# Minibinder mutations against a Sphingobacteriaceae glutamine cyclotransferase

Target sequence: MPTTASTKGGGYLDPPPGVPADGQSKLVRTNLQTGKILQQKMIDPKVFAEGIAVIGDKIMMLTWKEKIGYVFDRKTFELKNTFNNNVGVEGWGVTYDGNKLYMDDSTNRIWFLNKDTYQQTGYIDVYDDKGPVNEINELEYIDGKLYANVYNTDNILVIDPKTGAVLQRADMSSLYPKSQRNTEADVLNGIAYDKATKRIFVTGKKWNKLFQVSFSKK

Starting binder sequence: MRRRRVRVEADEWPLPGVPNVQGFVVDDDGFLIAVVLSDEPVPESLVRSPGRRRAVVEADVDDA

Folding the sequences together gives this model.
């Protein structure tokens, strides 16, 4: 009976000999409307894959602690190259604004990376009226702002990419209440933006649902 | 804390399997690309019509 326990960024998934692994990282392409898996690629079992960003015809993928980034062809999922990633404490979320990459690392810092070399060019520190905001995780550039999950919370932050200021914090606890979730469901995590339709999608780890959300202004 | 209520409207789609999502993006062709953890190959599931349930929830919003 394999254990299904998983941890955020868990390098502790190297079980003793004879114990089944709890999971392998996979890259998947899905039809957004039907949920059908159209393509998948197994990621090197020695790495723990983290956030991804699409850069034109490429997918850039972070790894948790391995200090290596992966670059795949967006259409075929073939590995094109790797690069050394010595930026940040860990590799968590990443997004692309059409010019540069933003990467977070479990702390309050969001690093800027060059879109061609993936090397750091700067950073912002995320803060609100109570000080630094740590554990910035999934990250998505939406219409001039950074949207982020905060690990182990039901919050989504809207962050000014120039200053690091938290502009808004949305409490999403009513989106998929715990009493309604499937039993294996874990934390809220995962924000995606379809620029063509201006639709925002959210999910969580081991959730059996994906939500398209919109926020009404008052 | 300055709070106002915002309306979050949500349509839901069932996901195939129960993916442990690490990364998540919609590409320029409208496909959902994700990094998931799984013990087994991600199975193709039978497609059901998305529940077009319109959920209305409240989100507390702080202006920072």
């Amino acid at each position: 009976m394999p254990t299904t326990a998983s941890t955020k960024g868990g390098g502790y998934l190297d079980p003793p000999p004879g114990v089944p692994a709890d999971g392998q990282s996979k890259l998947v392409r899905t039809n957004l409307q039907t949920g059908k898996i159209l393509q998948q690629k197994m990621i090197d079992p020695k790495v723990f894959a983290e956030g991804i960003a699409v850069i034109g015809d490429k997918i850039m993928m972070l790894t948790w602690k391995e200090k290596i980034g992966y670059v795949f062809d967006r259409k075929t999922f073939e590995l094109k190259n790797t690069f050394n990633n010595n930026v940040g404490v860990e590799g968590w979320g990443v997004t692309y604004d059409g010019n540069k990459l933003y990467m977070d690392d479990s702390t309050n810092r969001i690093w800027f990376l060059n879109k061609d070399t993936y090397q750091q060019t700067g950073y912002i520190d995320v803060y609100d009226d109570k000080g630094p905001v740590n554990e910035i995780n999934e990250l998505e550039y939406i219409d001039g702002k950074l949207y982020a999950n905060v690990y182990n919370t039901d919050n989504i932050l809207v962050i000014d990419p120039k200053t690091g200021a938290v502009l808004q914090r949305a409490d999403m606890s009513s989106l998929y209440p715990k009493s309604q979730r499937n039993t294996e469901a874990d934390v809220l995590n995962g924000i995606a933006y379809d620029k063509a339709t201006k639709r925002i999608f959210v999910t969580g780890k081991k959730w059996n649902k994906l939500f398209q959300v919109s926020f009404s202004k008052k | 804390m300055r709070r106002r209520r915002v309306r979050v409207e949500a349509d839901e789609w069932p996901l195939p399997g129960v993916p442990n999502v690490q990364g998540f993006v919609v590409d320029d062709d409208g496909f959902l690309i994700a990094v998931v953890l799984s013990d087994e190959p991600v199975p193709e599931s039978l497609v059901r019509s998305p529940g077009r349930r319109r959920a209305v929830v409240e989100a507390d919003v702080d202006d920072a």

All structures and effects on binding described here were predicted by computation, not measured in a laboratory.

## D29R

The first variant put arginine at binder loop residue D29, which had formed a salt bridge with target R74. If tested, D29R would be expected to fall behind the starting design, which remained the baseline. The salt bridge gave way to two positive side chains close together, so repulsion was the likely cause.

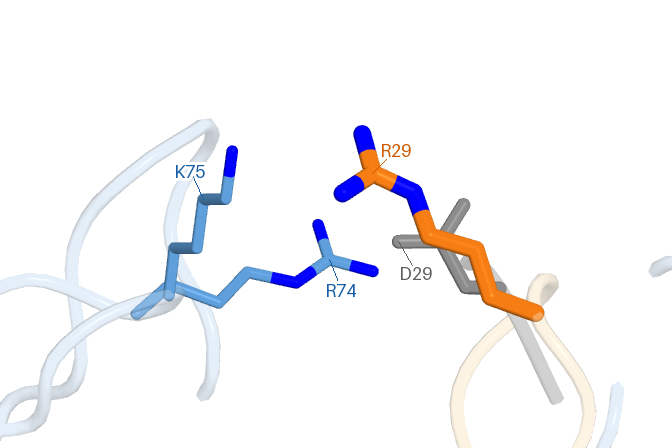
D29R near target R74 and K75, with the old side chain in gray, the new one in orange and target residues in blue. Each close-up shows one of several predicted models, with close polar atoms joined by dashes; the description keeps to bonds found in a majority of the models.

## G17R

Binder G17, in a loop, only grazed target N208. Where it became arginine, predicted affinity slipped, and the mutation was dropped. R17 gained a salt bridge with target E184, but nearby binder P19 lost its backbone hydrogen bond with target K206. Glycine allows backbone shapes that other residues resist, and the loop may have needed that freedom more than an extra charge pair.

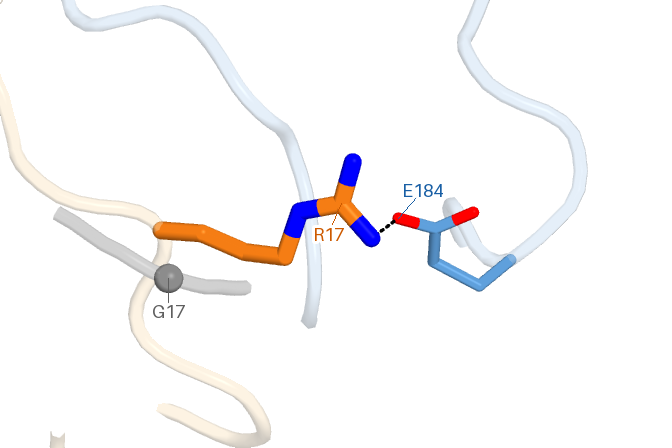
G17R with target E184.

## P19V

This variant placed valine in the same binder loop, where P19 made its backbone hydrogen bond with target K206. P19V had a roughly neutral influence on predicted binding, and the baseline was unchanged. V19 only brushed K206, while binder S38 gained a backbone hydrogen bond to target K26. Neither the proline ring nor its hydrogen bond appeared essential.

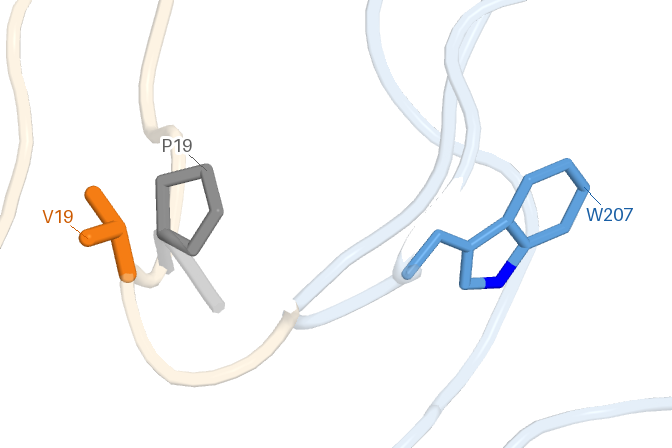
P19V beside target W207.

## W13A

Binder loop residue W13 rested against target L32, Q33, F201, L210 and Q212 and made a backbone hydrogen bond with L210. In silico, W13A lowered affinity for the target, so tryptophan stayed. Alanine held no lasting contact, even through its backbone. A methyl group probably could not cover this largely hydrophobic patch or anchor the loop there.

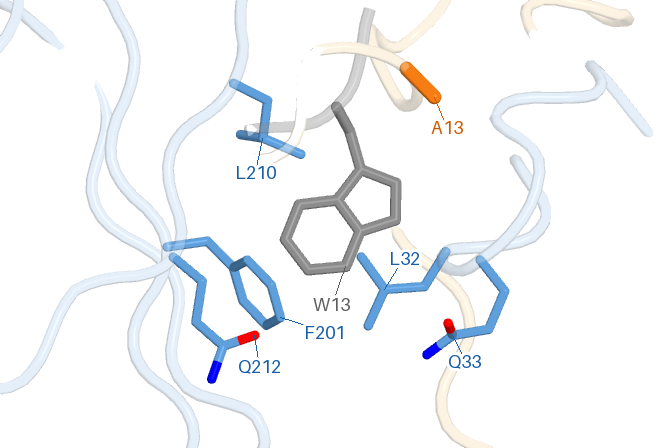
W13A with target L32, Q33, F201, L210 and Q212.

## E12D

On the binder's first strand, E12 lay against target K209 and F211 and formed a salt bridge with K209. E12D was predicted to come out behind the baseline and was not kept. D12 had no stable contact, and neighboring binder W13 lost its hold on target Q33 and F201 and its backbone bond with L210. With the charge unchanged, the likely problem was aspartate's shorter reach or its poorer fit to a strand.

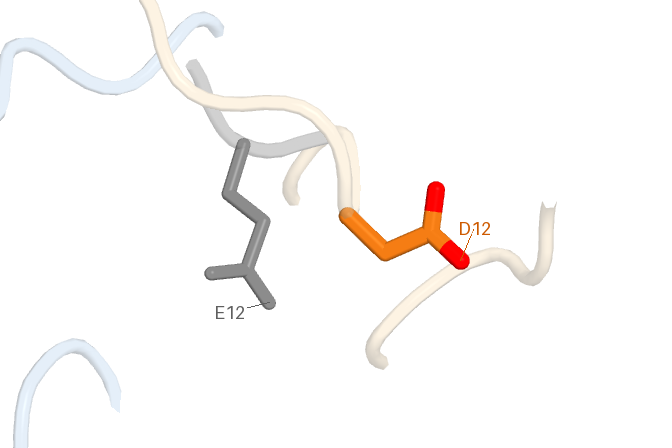
E12D, with the old binder laid onto the new pose and no target residue close enough to draw.

## D29E

This variant lengthened binder D29, the salt-bridge partner of target R74, by one methylene group. With glutamate there, computed affinity was essentially preserved, and the baseline kept aspartate. E29 still paired with R74, suggesting that this loop could accommodate either length as long as the negative charge remained.

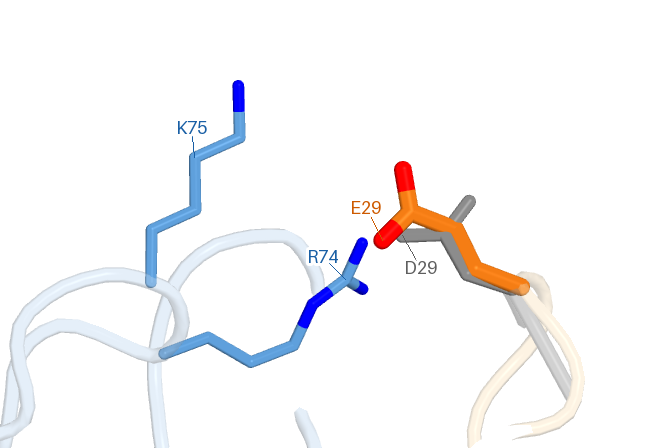
D29E with target R74 and K75.

## D29N

Asparagine has nearly the shape of the aspartate that bridged from binder position 29 to target R74, but no charge. D29N disfavored binding in the prediction and was set aside. N29 made only glancing contact with R74. Together with the arginine and glutamate variants, this pointed to negative charge as the useful property at this position.

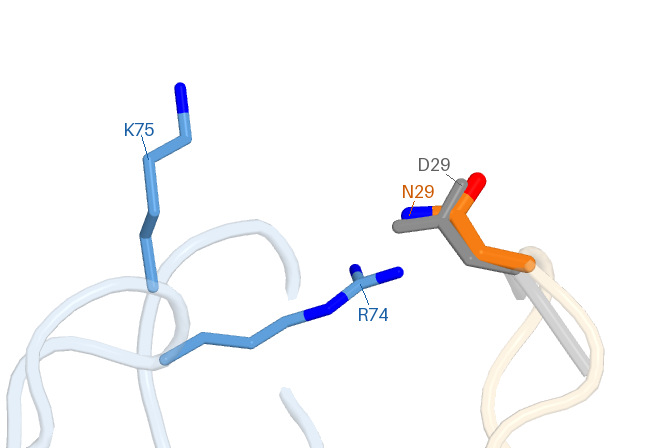
D29N with target R74 and K75.

## V26G

V26, on the binder's second strand, nestled against target Y193, D194 and F201. In silico, V26G sharply lowered affinity, and valine was retained. The variant could not be placed reliably on the target, so its contacts could not be read. Glycine removes the hydrophobic side chain and makes a strand more flexible, and either effect could have undermined the interface.

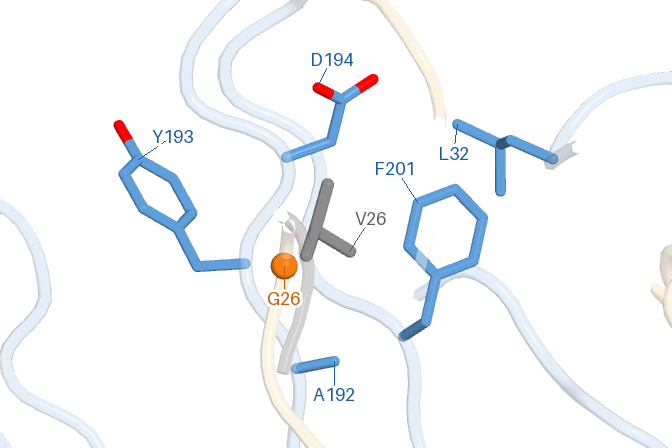
V26G with target L32, A192, Y193, D194 and F201.

## V35K

On the binder's third strand, V35 sat among target A49, I52 and M61. If tested, V35K would be expected to finish far behind the baseline, and it was discarded. No dependable arrangement of the complex emerged. A plausible reason was the cost of bringing a charged amine into a nonpolar site with no partner to replace its surrounding water.

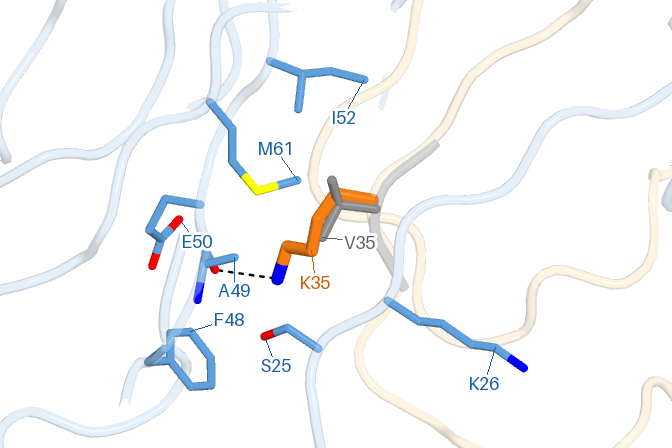
V35K with target S25, K26, F48, A49, E50, I52 and M61.

## A64F

The binder's C-terminal residue, A64, touched target V166 and made a backbone hydrogen bond with L167. Where it became phenylalanine, predicted affinity climbed, and this variant became the baseline. F64 kept the hydrogen bond and spread across target D128, D129, V166, L167, Q168 and R169, while binder D63 gained a hydrogen bond to Q168. The ring probably secured the chain end by covering surface that alanine could not reach.

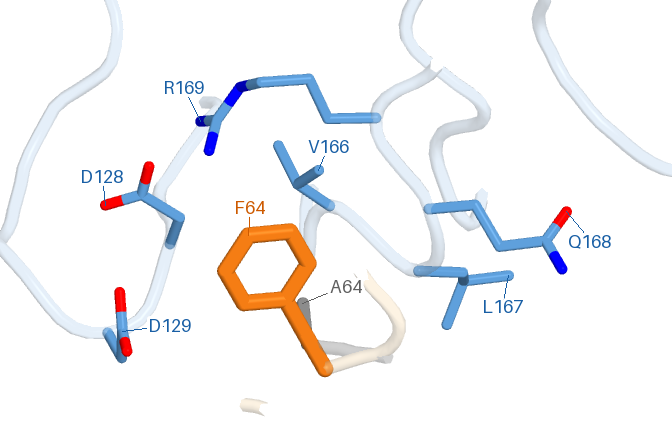
A64F with target D128, D129, V166, L167, Q168 and R169.

## V35W

With F64 in place, tryptophan was tried at binder V35, which still contacted target A49, I52 and M61. V35W favored binding in the prediction and was carried forward with A64F as the new baseline.

W35 did not take over valine's site. It lay against target K26 and V28 and made a backbone hydrogen bond with K26, the role of binder V36 in the starting design. Binder L32 also lost its backbone bond with target T30, suggesting that the third strand had slid by one residue. Farther away, binder V18 gained contact with target W207, and binder V21 with target T203 and N189. The benefit may therefore have come from the rearrangement as much as from the ring itself.

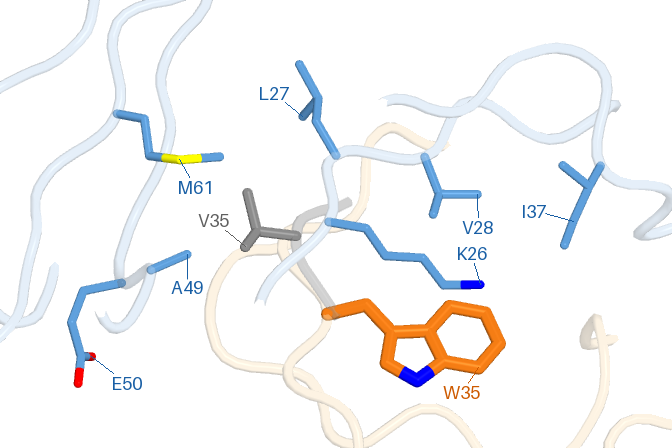
V35W with target K26, L27, V28, I37, A49, E50 and M61.

## V6Y

V6, on the binder's first strand, leaned against target F215. In silico, V6Y lowered affinity relative to the A64F/V35W baseline and was not adopted. Y6 lay along target S216 and K217 instead, and binder R5 and E58 picked up contacts with K218. Elsewhere, binder D28 lost a salt bridge with target R74. Tyrosine may have been too large for valine's place, trading a hydrophobic contact for more polar neighbors.

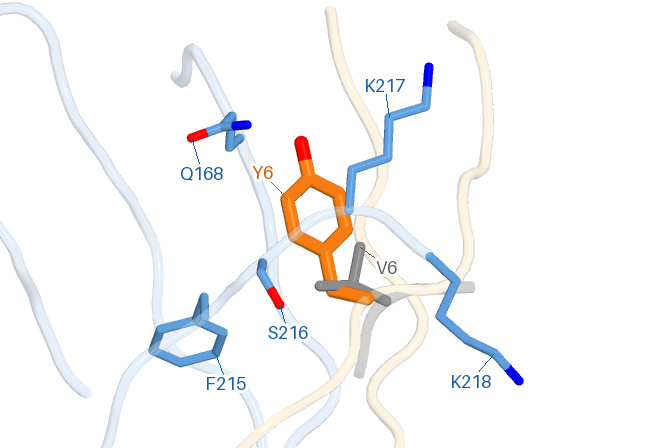
V6Y with target Q168, F215, S216, K217 and K218.

## L32M

In the rearranged third strand, binder L32 fitted against target R29, I59 and F77. L32M was predicted to trail the baseline, so leucine stayed. M32 only skimmed target V28 and R29 and no longer engaged I59 or F77. Methionine is also hydrophobic, but its flexible, unbranched chain probably matched this site less well.

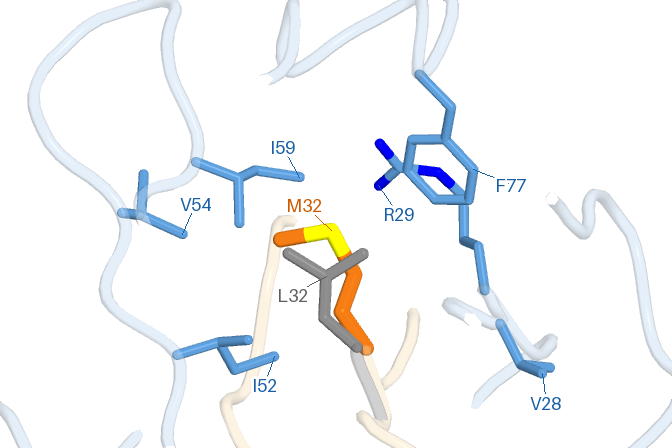
L32M on the binder, with target V28, R29, I52, V54, I59 and F77.

## L32F

This variant offered an aromatic ring where binder L32 met target R29, I59 and F77. With phenylalanine there, modelled affinity slipped, and the baseline stood. F32 made only faint contact with target V28, R29, T30 and L32, and the salt bridge from binder D28 to target R74 disappeared. As with methionine, hydrophobicity alone seemed insufficient without leucine's compact, branched shape.

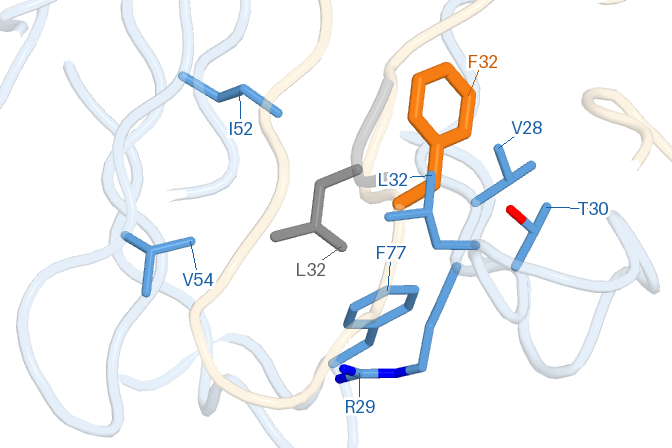
L32F on the binder, with target V28, R29, T30, L32, I52, V54 and F77.

## L37D

At the end of the binder's third strand, L37 contacted target A21, Q24 and K26 and made backbone hydrogen bonds with G23 and Q24. L37D disfavored predicted binding and was left out. D37 gave up those contacts for a hydrogen bond to target S25, and binder V18 and V21 lost the contacts they had gained with V35W. A short, charged side chain probably could not replace the packing that held this strand end in place.

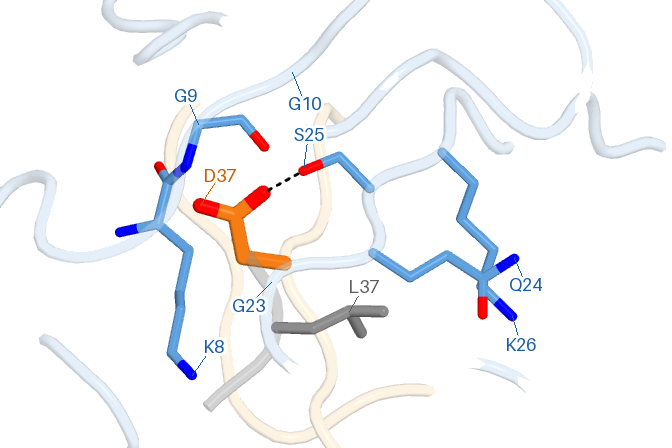
L37D with target K8, G9, G10, G23, Q24, S25 and K26.

## L37W

Tryptophan was next placed at binder L37, which lay against target A21, Q24 and K26 and bonded to the backbone of G23 and Q24. In silico, L37W greatly lowered affinity, and leucine was kept. W37 touched only G23, without the backbone bonds. Binder V18 also came away from target K206 and W207, and binder V21 lost its bond to target N189. The ring was probably too bulky, so both substitutions suggested a need for a medium-sized nonpolar residue.

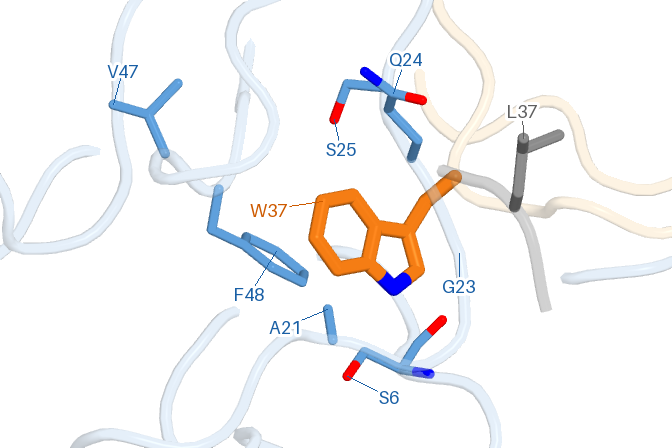
L37W with target S6, A21, G23, Q24, S25, V47 and F48.

## W13F

In the current baseline, binder W13 covered target L32, Q33, R199, F201, L210 and Q212, with a backbone hydrogen bond to L210 and a hydrogen bond to Q212. If tested, W13F would be expected to come out about level with the baseline, which kept tryptophan. F13 lost Q33, R199 and the hydrogen bond to Q212, but still lay against L32, F201, L210 and Q212 and kept the backbone bond. Set beside W13A, this suggested that covering the center of the patch mattered more than reaching its polar rim.

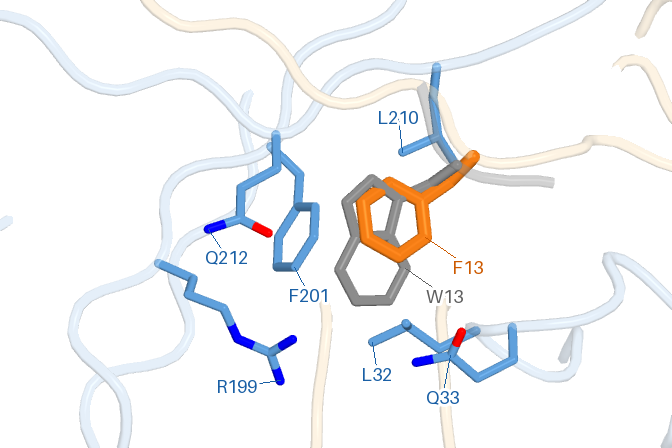
W13F with target L32, Q33, R199, F201, L210 and Q212.

## Final design

The best design was A64F/V35W. It was predicted to bind far better than the starting design, and its interface was modelled with confidence.

Final binder sequence: MRRRRVRVEADEWPLPGVPNVQGFVVDDDGFLIAWVLSDEPVPESLVRSPGRRRAVVEADVDDF

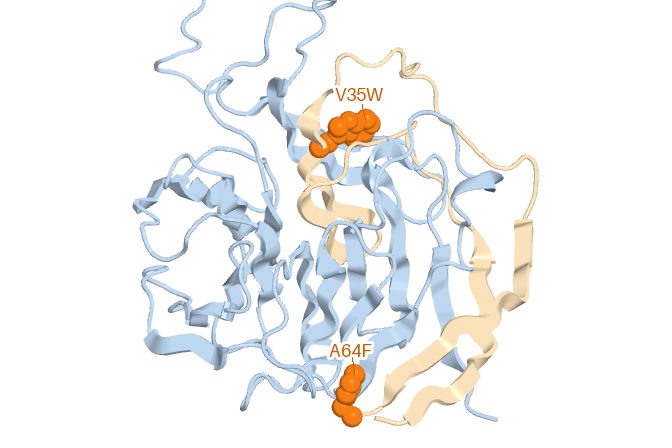
The final complex, with the target in pale blue, the binder in pale orange and the A64F/V35W side chains as orange spheres.

## What the predictions favor

The predictions favored a binder that paired its strands with the target's through backbone hydrogen bonds. Binder R7, E9 and D11 ran along target S216, S214 and Q212, binder F31, I33 and W35 along target T30, V28 and K26, and binder D60 and D62 along target D171 and R169.

Aromatic side chains were favored at binder position 13 (tryptophan or phenylalanine, over target F201 and L210), position 35 (tryptophan, against target K26 and V28) and position 64 (phenylalanine, around target V166 to R169). Binder F24 also made broad contact around target A192 and F201, though it was never varied. Branched aliphatic residues were preferred elsewhere on the binder, with valine at 6 and 26 and leucine at 32 and 37.

Acidic binder residues suited target K209 and R74. Position 12 preferred glutamate for K209, while position 29 accepted either acid for R74 in the starting design. After the strand shifted, binder D27 and D28 paired with R74, so the preference probably belongs to that loop region more than to one position.

The predictions argued most strongly against glycine at binder position 26, lysine at 35 and tryptophan at 37. They also disfavored alanine at 13, arginine in place of G17, loss of the acid facing target R74, and reshaping the branched side chains at 6, 32 and 37. A new salt bridge or a larger ring did not by itself improve predicted binding, particularly when established contacts were lost.